# Redesigning an antibody interface with aspartyl-tRNA amidotransferase

The starting design is an antibody Fv, made of heavy-chain (HC) and light-chain (LC) variable domains, that sits against a largely helical surface of aspartyl-tRNA amidotransferase from Eubacteriales. All structures here come from a model, and their effects on binding are predicted rather than measured.

Target sequence: MSLKEKFLSDMKEAMKEKNVLRKNTIQLVRAAVLQKEKDTLQEVSDEQILDILVQEVKKRKDALIDFKKAERQDLIEETEAELAVLSTYMPQQFSEEDLLKIIQKIIGEVGATSMKDMGKVMTLLTPQVKGRADSSQVSRIVKECLTKQ

Starting design: VH: DVQLQESGPSLVKPSQTLSLTCSVTGDSVSRGLWSWIRKFPGNRLEYMGYVIASGPPRYNPSLKSRISITRDTSKNQYYLDLNSVTTEDTATYYCANSSDDYWGQGTLVTVSA VL: DIVLTQSPATLSVTPGNSVSLSCRASQSVGKYLHWYQQKSHESPRLLIKAAKDLESGIPSRFSGSGSGTDFTLSINSVETEDFGMYFCQQRYRSPTTFGGGTKLEIK

Structure prediction before any mutation:
Amino acid sequence: MSLKEKFLSDMKEAMKEKNVLRKNTIQLVRAAVLQKEKDTLQEVSDEQILDILVQEVKKRKDALIDFKKAERQDLIEETEAELAVLSTYMPQQFSEEDLLKIIQKIIGEVGATSMKDMGKVMTLLTPQVKGRADSSQVSRIVKECLTKQ
Amino acid sequence: DVQLQESGPSLVKPSQTLSLTCSVTGDSVSRGLWSWIRKFPGNRLEYMGYVIASGPPRYNPSLKSRISITRDTSKNQYYLDLNSVTTEDTATYYCANSSDDYWGQGTLVTVSA
Amino acid sequence: DIVLTQSPATLSVTPGNSVSLSCRASQSVGKYLHWYQQKSHESPRLLIKAAKDLESGIPSRFSGSGSGTDFTLSINSVETEDFGMYFCQQRYRSPTTFGGGTKLEIK
């Protein structure tokens, strides 16, 4: 079953359960998929849908920063519930230990020695951890590894 | 300092669409949360909804499909459209930045035949 | 929706005296209650967020207290510039709602 088919099935289930937040969250992802297909004139793959999910998660994490500053508890709760829905479609996340091993391997492969090499490391690292690690966590660990040398 | 200024018609006929513009200086509508709030005669305040850079707009359920809030980052403006107005939509309309709670001066819109 | 009931509707006070304004919520809002001031022909201005946290630039004669369902805005030694409308707002549950206001006027 493709992710597109799963979204439709899950949205129908959310409608039957009268779970408005879950339904609306899935519908927003489906709308983003349709917009991508319109813009590219091609049907999107599950891998491209993962890219959309990663971006939707990032947007909500960024919004939480603003909602917390404004003490909008109403929006914090709604946004965290949306994140919980989106997370059910994400692959299993790397542990910090596994992520460190991957980063150290890439650093060794490109001979990275300092922060000037950050771009080379991230270019090779990003495809390998996409959707499985928080981007700010990845950046922090890479920086720590490059500044210890 | 952030400044917000509402503009648009002061009189709208019933069944028409009320369209307002909020012009922002001192901050960018491409970031943060940007709201519309209205004050009815008798001092009752109603939060209408918002637009945010990182997600879809959200609206007060009382307004459902009648409301649309959009933005234009190139003009540093955001907009309110309220469809199918009635005399009960007569109010002073404010735009606001909810994170620092800066409000515009407000614009009175009267809905009358 | 959470209903906020403000009392009194109008409060007359001589400058120099102290006052307290009440806001009562129909259900608990925790600490997520904010206070605004709106003077004639001006926009609302945030005074206090999260029940008790005074905003930058607001005089220390303003203070807030309470939690849950019962909240108070206090003004020590009212000054002539303090007259106007005062509103509470809850930011706990969607949709965010406001109280009906208290008018503070000169006696």

Numbering is sequential along each chain. Residues marked HC or LC belong to the antibody, and all others to the target.

HC Leu33, HC Tyr50 and HC Ile52 cover a hydrophobic patch formed by target Ala63, Phe67 and Leu75. HC Arg58 forms salt bridges with Glu78 and Glu82, and HC Tyr47 hydrogen-bonds to Arg72. The light chain follows the target from Ala70 to Asp74: LC Tyr32 engages Gln73, LC Arg91 and LC Tyr92 make backbone hydrogen bonds, and LC Asp53 lies near Glu71.

## LC D53N/Y92K

With LC D53N/Y92K, predicted affinity is higher than for the starting design. Neutral LC Asn53 removes a negative charge from beside target Glu71. LC Lys92 trades the tyrosine's Gln73 packing and Asp74 backbone bond for a salt bridge to Glu77. Both changes plausibly suit this acidic surface, though their shares cannot be separated. This candidate becomes the parent, the design on which further changes are made.

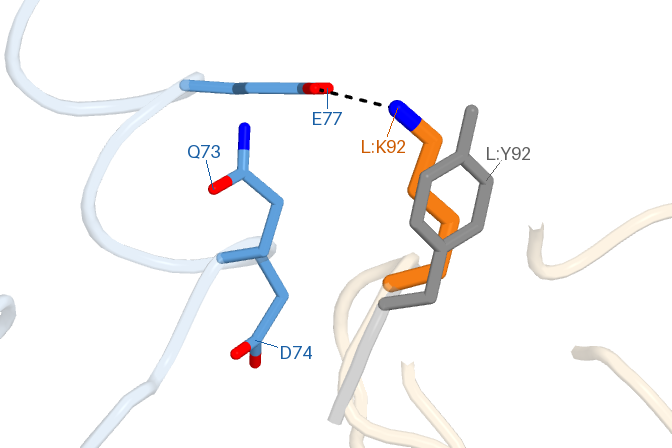
LC Y92K, with the old side chain gray, the new one orange, and target Gln73, Asp74 and Glu77 blue. Each close-up shows one of several predicted models, with close polar atoms joined by dashes; the text counts only contacts that most of the models share.

## HC G32T/R58G and LC R91K/S94M

HC G32T/R58G with LC R91K/S94M comes out about level in the prediction, so the parent stays. HC Gly58 gives up the salt bridges to Glu78 and Glu82, LC Met94 loses the hydrogen bond to Glu78, and LC Lys91 loses those to Ala70 and Gln73. HC Thr32 remains peripheral. New contacts, from HC Ser54 to Asp66 and HC Ser98 to Ala70, may partly compensate.

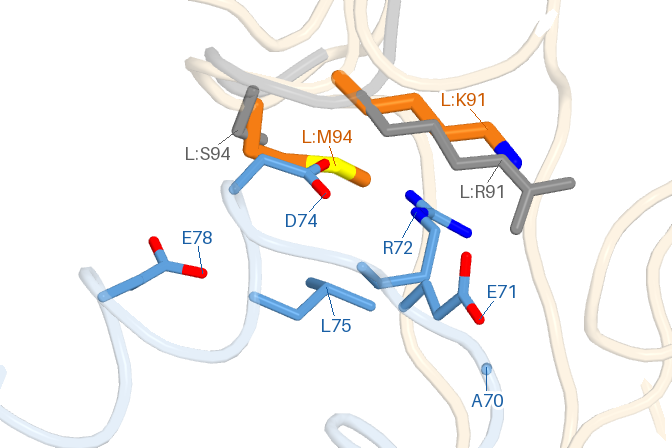
LC R91K/S94M beside target Ala70, Arg72, Asp74 and Glu78.

## HC I52L and LC S94T

Predicted affinity is essentially unchanged by HC I52L with LC S94T, and the parent is kept. HC Leu52 covers Ala63, Asp66 and Phe67 just as isoleucine does. LC Thr94 retains the hydrogen bond to Glu78 and adds packing against Asp74, Leu75 and Glu78. HC Arg58, however, now lies near the positive Arg60, which may offset any gain.

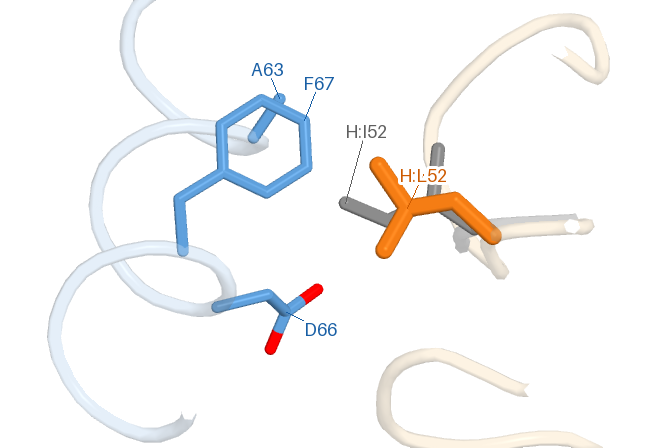
HC I52L with target Ala63, Asp66 and Phe67.

## HC Y50F and LC K49R

The candidate carrying HC Y50F and LC K49R is about as likely to bind as the parent, by the model, and is not adopted. HC Phe50 still rests on Phe67 and Leu75, suggesting that the ring matters more than the hydroxyl. LC Arg49 preserves the parent's salt bridge to Glu71. The links from HC Arg58 to Glu82 and LC Ser94 to Glu78 disappear without evident net cost.

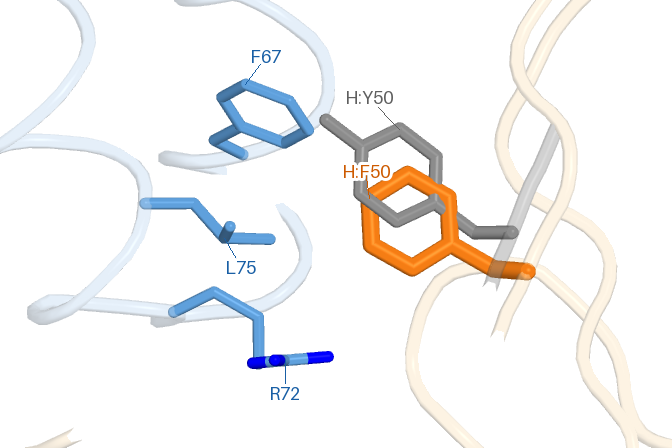
HC Y50F among target Phe67, Arg72 and Leu75.

## HC I52M/S54F and LC H34K/R91K

HC I52M/S54F with LC H34K/R91K gives a poorer predicted binder and is dropped. HC Phe54 extends its reach from Lys59 to Arg60, Ala63 and Phe67, but HC Met52 only grazes the patch that isoleucine covers. LC Lys34 makes little contact, while LC Lys91 loses the arginine's hydrogen bonds and places its charge near Arg72. The LC Lys49 bridge to Glu71 also goes, so both packing and polar losses may contribute.

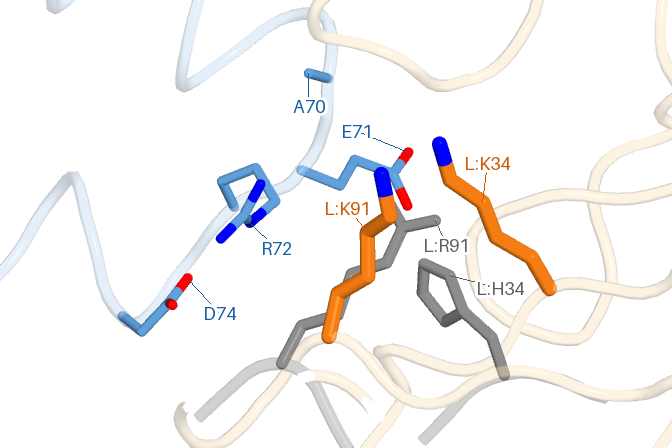
LC H34K/R91K near target Ala70, Glu71, Arg72 and Asp74.

## HC L33D/S98F and LC Y32T/K92H

HC L33D/S98F with LC Y32T/K92H falls far behind in the prediction and is discarded. The model finds no reliable placement, so only the old contacts can guide interpretation. A carboxylate replaces HC Leu33 against hydrophobic Phe67, a bulky ring replaces HC Ser98 near Ala70, and the LC partners of Gln73 and Glu77 both change. Any of these could be costly.

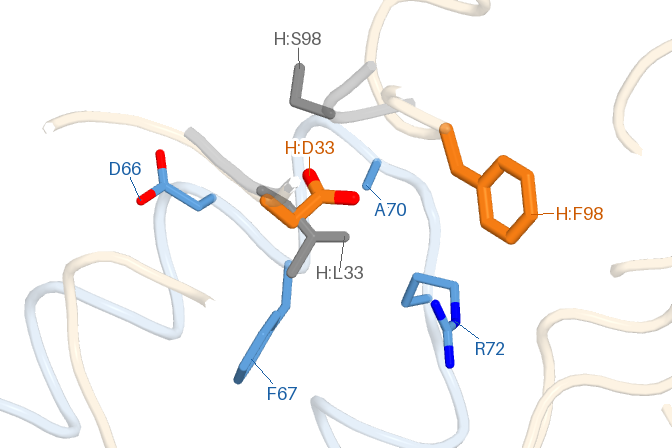
HC L33D/S98F laid onto the parent's pose, with target Asp66, Phe67, Ala70 and Arg72.

## HC G32P and LC R91Y

Combining HC G32P with LC R91Y leaves predicted affinity about where it is, and the parent stands. HC Pro32 makes fuller contact with Asp66 than glycine does. LC Tyr91 leans on Glu71 instead of Arg72, keeping the Asp74 backbone bond but losing those to Ala70 and Gln73. The new packing may balance these losses and reduced HC contact with Ala63, Phe67 and Arg72.

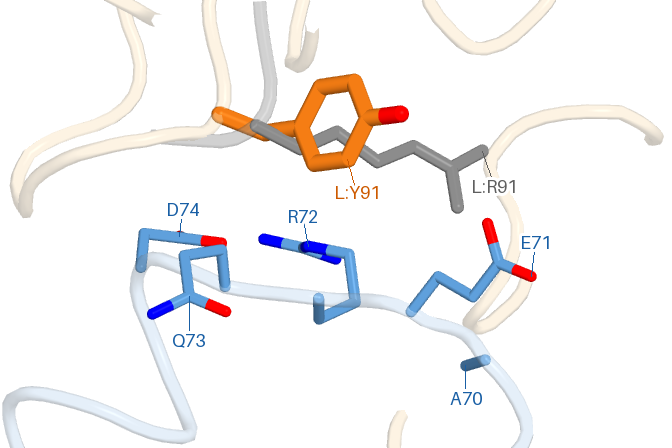
LC R91Y along target Ala70 through Asp74.

## HC G32F/I52V and LC Y32D/K92F

With HC G32F/I52V and LC Y32D/K92F, the antibody is far less likely to bind, by the model, and the changes are rejected. No trustworthy complex emerges to explain why. Possible causes include crowding near Asp66 by HC Phe32, a shorter reach toward Phe67 from HC Val52, and a more negative light chain facing an acidic surface.

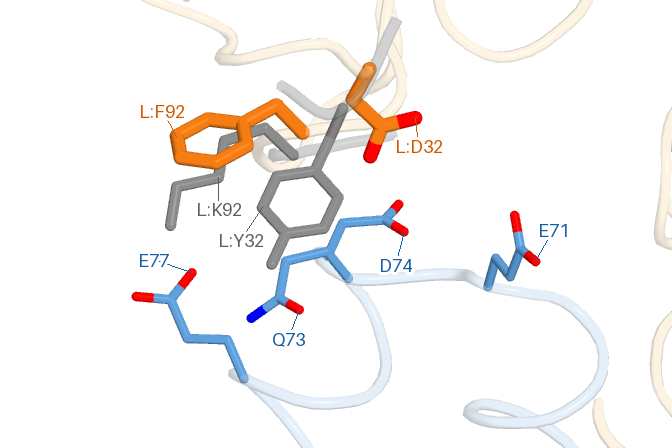
LC Y32D/K92F with target Glu71, Gln73, Asp74 and Glu77.

## HC L33Y/I52R and LC H34W/R91Y

Predicted affinity is lower for HC L33Y/I52R with LC H34W/R91Y, so the parent remains. HC Tyr33 adds contacts with Arg72 and Leu75, LC Tyr91 keeps the backbone pairing with Gln73 and Asp74, and LC Trp34 hardly reaches the target. HC Arg52 abandons the hydrophobic patch for a salt bridge to Glu82, close to the like-charged Arg60. That exchange, along with HC Tyr47 releasing Arg72, may outweigh the gains.

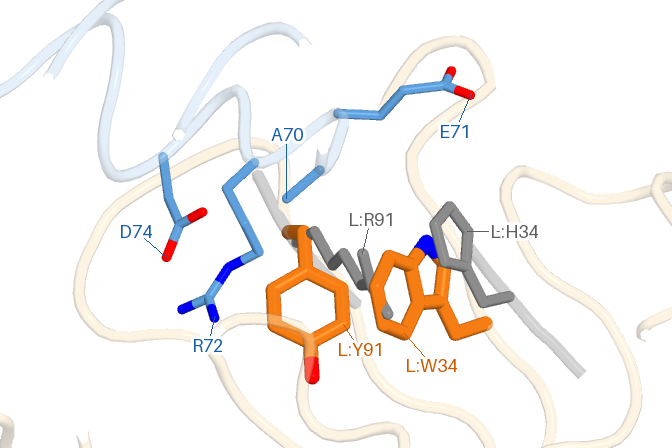
LC H34W/R91Y beside target Ala70, Glu71, Arg72 and Asp74.

## HC G55L and LC S94T

HC G55L with LC S94T comes out ahead in the prediction and becomes the parent. Where glycine only brushes Lys59, HC Leu55 lies against Lys59, Arg60, Ala63 and Phe67. Neighbouring HC Ser54 gains hydrogen bonds to the backbone of Lys59 and Ala63. LC Thr94 keeps the Glu78 bond and adds packing against Asp74. Because LC S94T brings no gain alongside HC I52L, the new leucine's packing is a plausible explanation, though it is not tested alone.

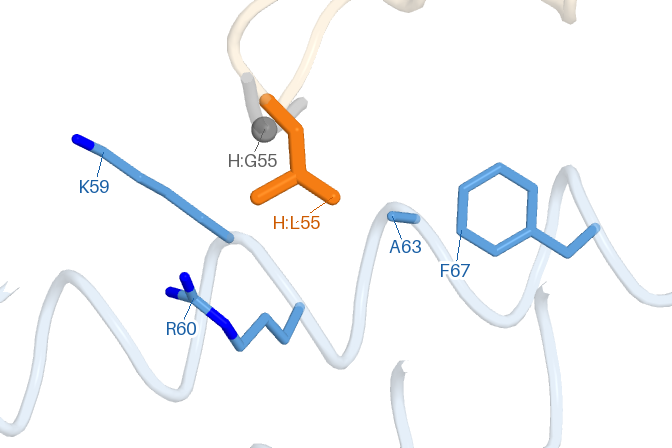
HC G55L with target Lys59, Arg60, Ala63 and Phe67.

## HC G32A/L55F/S99L and LC T94I

HC G32A/L55F/S99L with LC T94I makes a far poorer predicted binder and is set aside. HC Phe55 reaches only Lys59 and Arg60, HC Ala32 has no lasting contact, and LC Ile94 lacks the hydroxyl that bonds to Glu78. HC Leu99 does gain Asp66, Phe67 and Ala70, but HC Leu33 and HC Tyr50 both lose Phe67. The added bulk may disturb the fit around that ring.

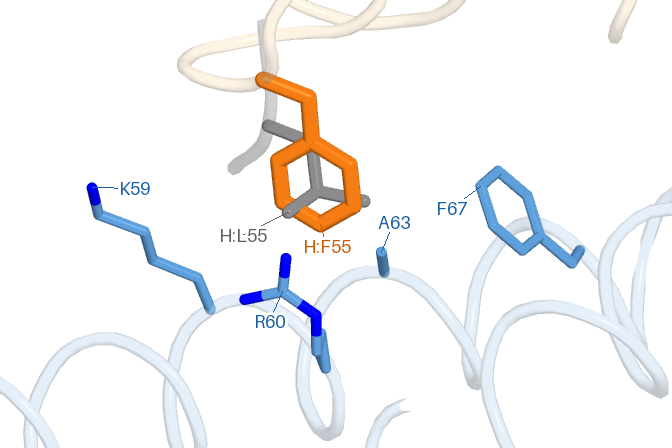
HC L55F beside target Lys59, Arg60, Ala63 and Phe67.

## HC Y50I and LC T96H

After HC Y50I and LC T96H, predicted affinity is much lower, and neither change is kept. HC Ile50 merely skims Arg72 and Leu75, whereas tyrosine covers Phe67 and Leu75. HC Ile52 also loses Ala63 and Asp66. LC His96 still meets Arg72, as threonine does. The missing aromatic ring is a likely cause, although the larger histidine could also shift the interface.

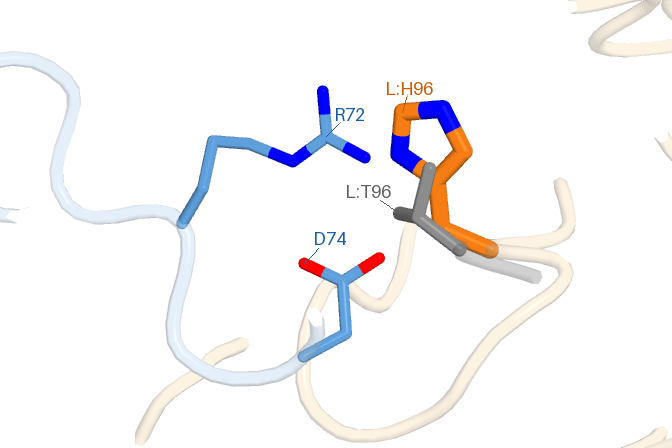
LC T96H near target Arg72 and Asp74.

## HC G32K/I52M/R58H/S99W

HC G32K/I52M/R58H/S99W comes out behind in the prediction and goes no further. HC Met52 preserves the isoleucine's contacts, HC Trp99 gains packing against Asp66 and Lys69, and HC Lys32 finds no steady partner. HC His58 touches Leu75 but replaces the Glu78 salt bridge with a hydrogen bond. HC Ser54 also loses its bonds to the target backbone, so weaker polar anchoring may be responsible.

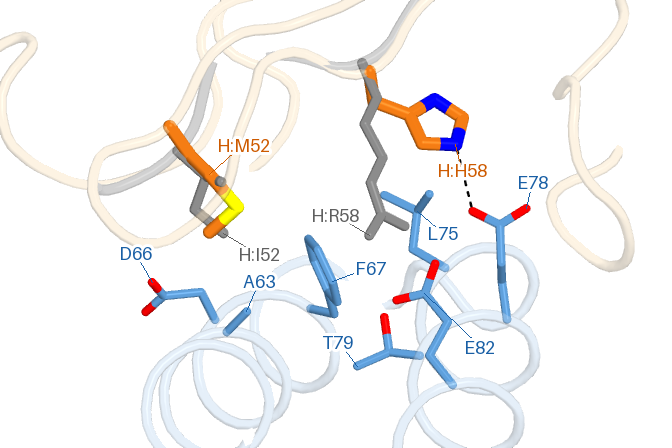
HC I52M/R58H with target Ala63, Phe67, Leu75, Glu78 and Glu82.

## HC S98I and LC K92H

The prediction for HC S98I with LC K92H is roughly a tie, which leaves the parent in place. HC Ile98 loses a marginal contact with Ala70, and LC His92 gives up the Glu77 salt bridge. New packing, of HC Ser99 against Lys69 and LC His34 against Glu71, may compensate. The bridge appears dispensable in this setting.

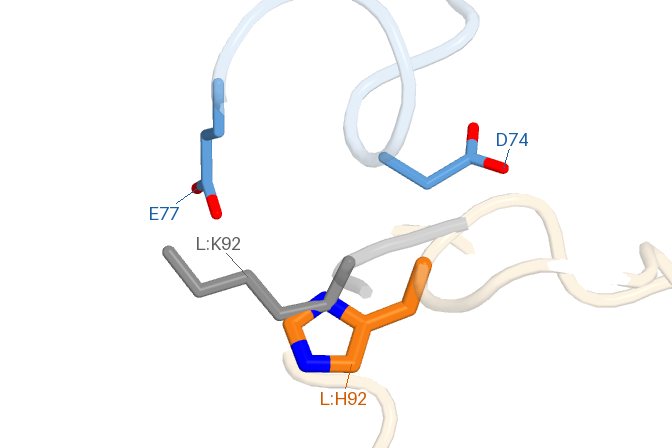
LC K92H beside target Asp74 and Glu77.

## HC L55E and LC Y32R/H34Q/T96A

HC L55E with LC Y32R/H34Q/T96A is much less likely to bind, by the model, and is discarded. Its position on the target is too uncertain to read contacts from. HC Glu55 might complement Lys59 and Arg60, but it replaces a leucine that also covers nonpolar Ala63 and Phe67. The LC changes alter the partners of Gln73 and Arg72 too, leaving the cause unresolved.

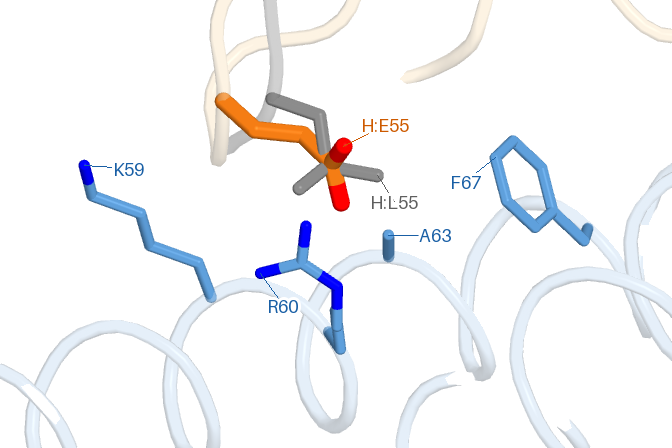
HC L55E with target Lys59, Arg60, Ala63 and Phe67.

## HC L55G and LC K92Y

Restoring two starting residues through HC L55G and LC K92Y sharply lowers predicted affinity, so the parent is retained. HC Gly55 loses the leucine's packing, and the HC Ser54 bonds to the target backbone vanish. LC Tyr92 cannot form the Glu77 salt bridge, although LC Arg93 takes it over. That substitution of partners suggests the HC loss matters more, without isolating it.

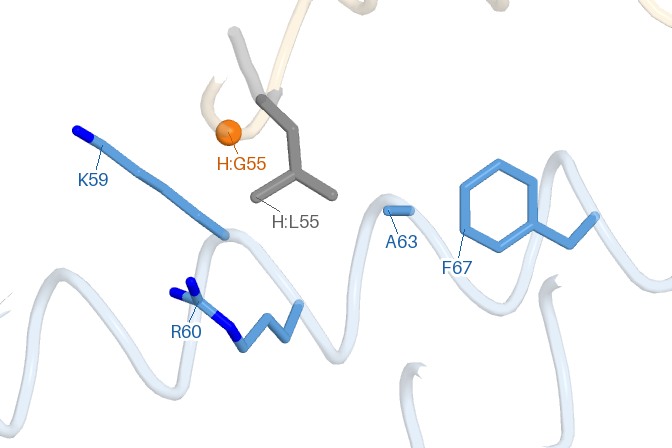
HC L55G near target Lys59, Arg60, Ala63 and Phe67.

## HC L33V/I52L/A53K/D100F

HC L33V/I52L/A53K/D100F is a better predicted binder, and all four changes are kept. HC Val33 holds Phe67 and adds Asp66, while HC Leu52 releases Asp66 but keeps Ala63 and Phe67. HC Lys53, like the alanine it replaces, has no stable contact. HC Phe100 lies against Arg72, where aspartate has no steady partner, and the LC Arg91 hydrogen bond to the Ala70 backbone moves to Glu71. An aromatic face suits arginine's flat, charged group, but no single change can be credited.

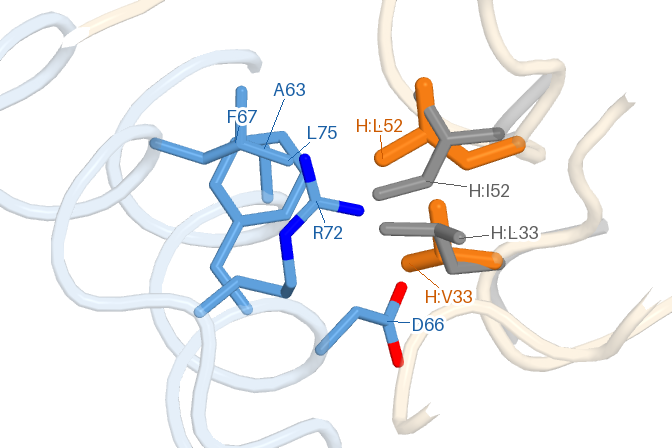
HC L33V/I52L among target Ala63, Asp66, Phe67, Arg72 and Leu75.

## The resulting design

The best design combines HC L33V/I52L/A53K/G55L/D100F with LC D53N/Y92K/S94T. Its predicted affinity is far higher than the starting design's, and the model is confident of its interface.

Final sequence: VH: DVQLQESGPSLVKPSQTLSLTCSVTGDSVSRGVWSWIRKFPGNRLEYMGYVLKSLPPRYNPSLKSRISITRDTSKNQYYLDLNSVTTEDTATYYCANSSFDYWGQGTLVTVSA VL: DIVLTQSPATLSVTPGNSVSLSCRASQSVGKYLHWYQQKSHESPRLLIKAAKNLESGIPSRFSGSGSGTDFTLSINSVETEDFGMYFCQQRKRTPTTFGGGTKLEIK

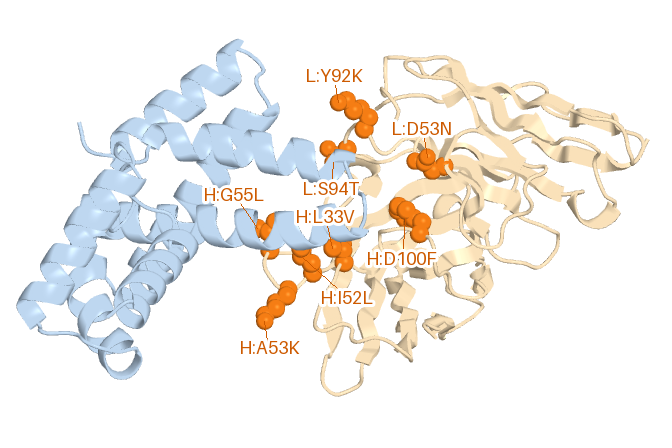
The whole final complex, with the target pale blue, the antibody pale orange, and side chains that differ from the start as orange spheres.

## What this target wants from a binder

The predictions favor close hydrophobic cover over target Ala63, Phe67 and Leu75, with aliphatic side chains at HC 33 and HC 52 and an aromatic ring at HC 50. Leucine at HC 55 extends this cover toward Lys59 and Arg60, while HC Ser54 bonds to the helix backbone.

Around the target loop, the favored design meets Arg72 with aromatic HC Tyr47 and HC Phe100, Gln73 with LC Tyr32, and Asp74 with the backbone of LC Arg91. The glutamates take positive or hydroxyl-bearing partners: LC Lys49 for Glu71, LC Lys92 for Glu77, HC Arg58 for Glu78 and Glu82, and LC Thr94 for Glu78. Some of these salt bridges can be traded away without a clear penalty.

The predictions argue against charge at HC 33, HC 52 or HC 55, losing the HC 50 ring, and placing an acid beside Glu71. Replacing LC Tyr32 also looks risky, since every candidate that does so lacks a reliable pose. These cautions all come from combined changes. Across the candidates, extra bulk appears most useful when it adds contact while leaving the packing around Phe67 largely intact.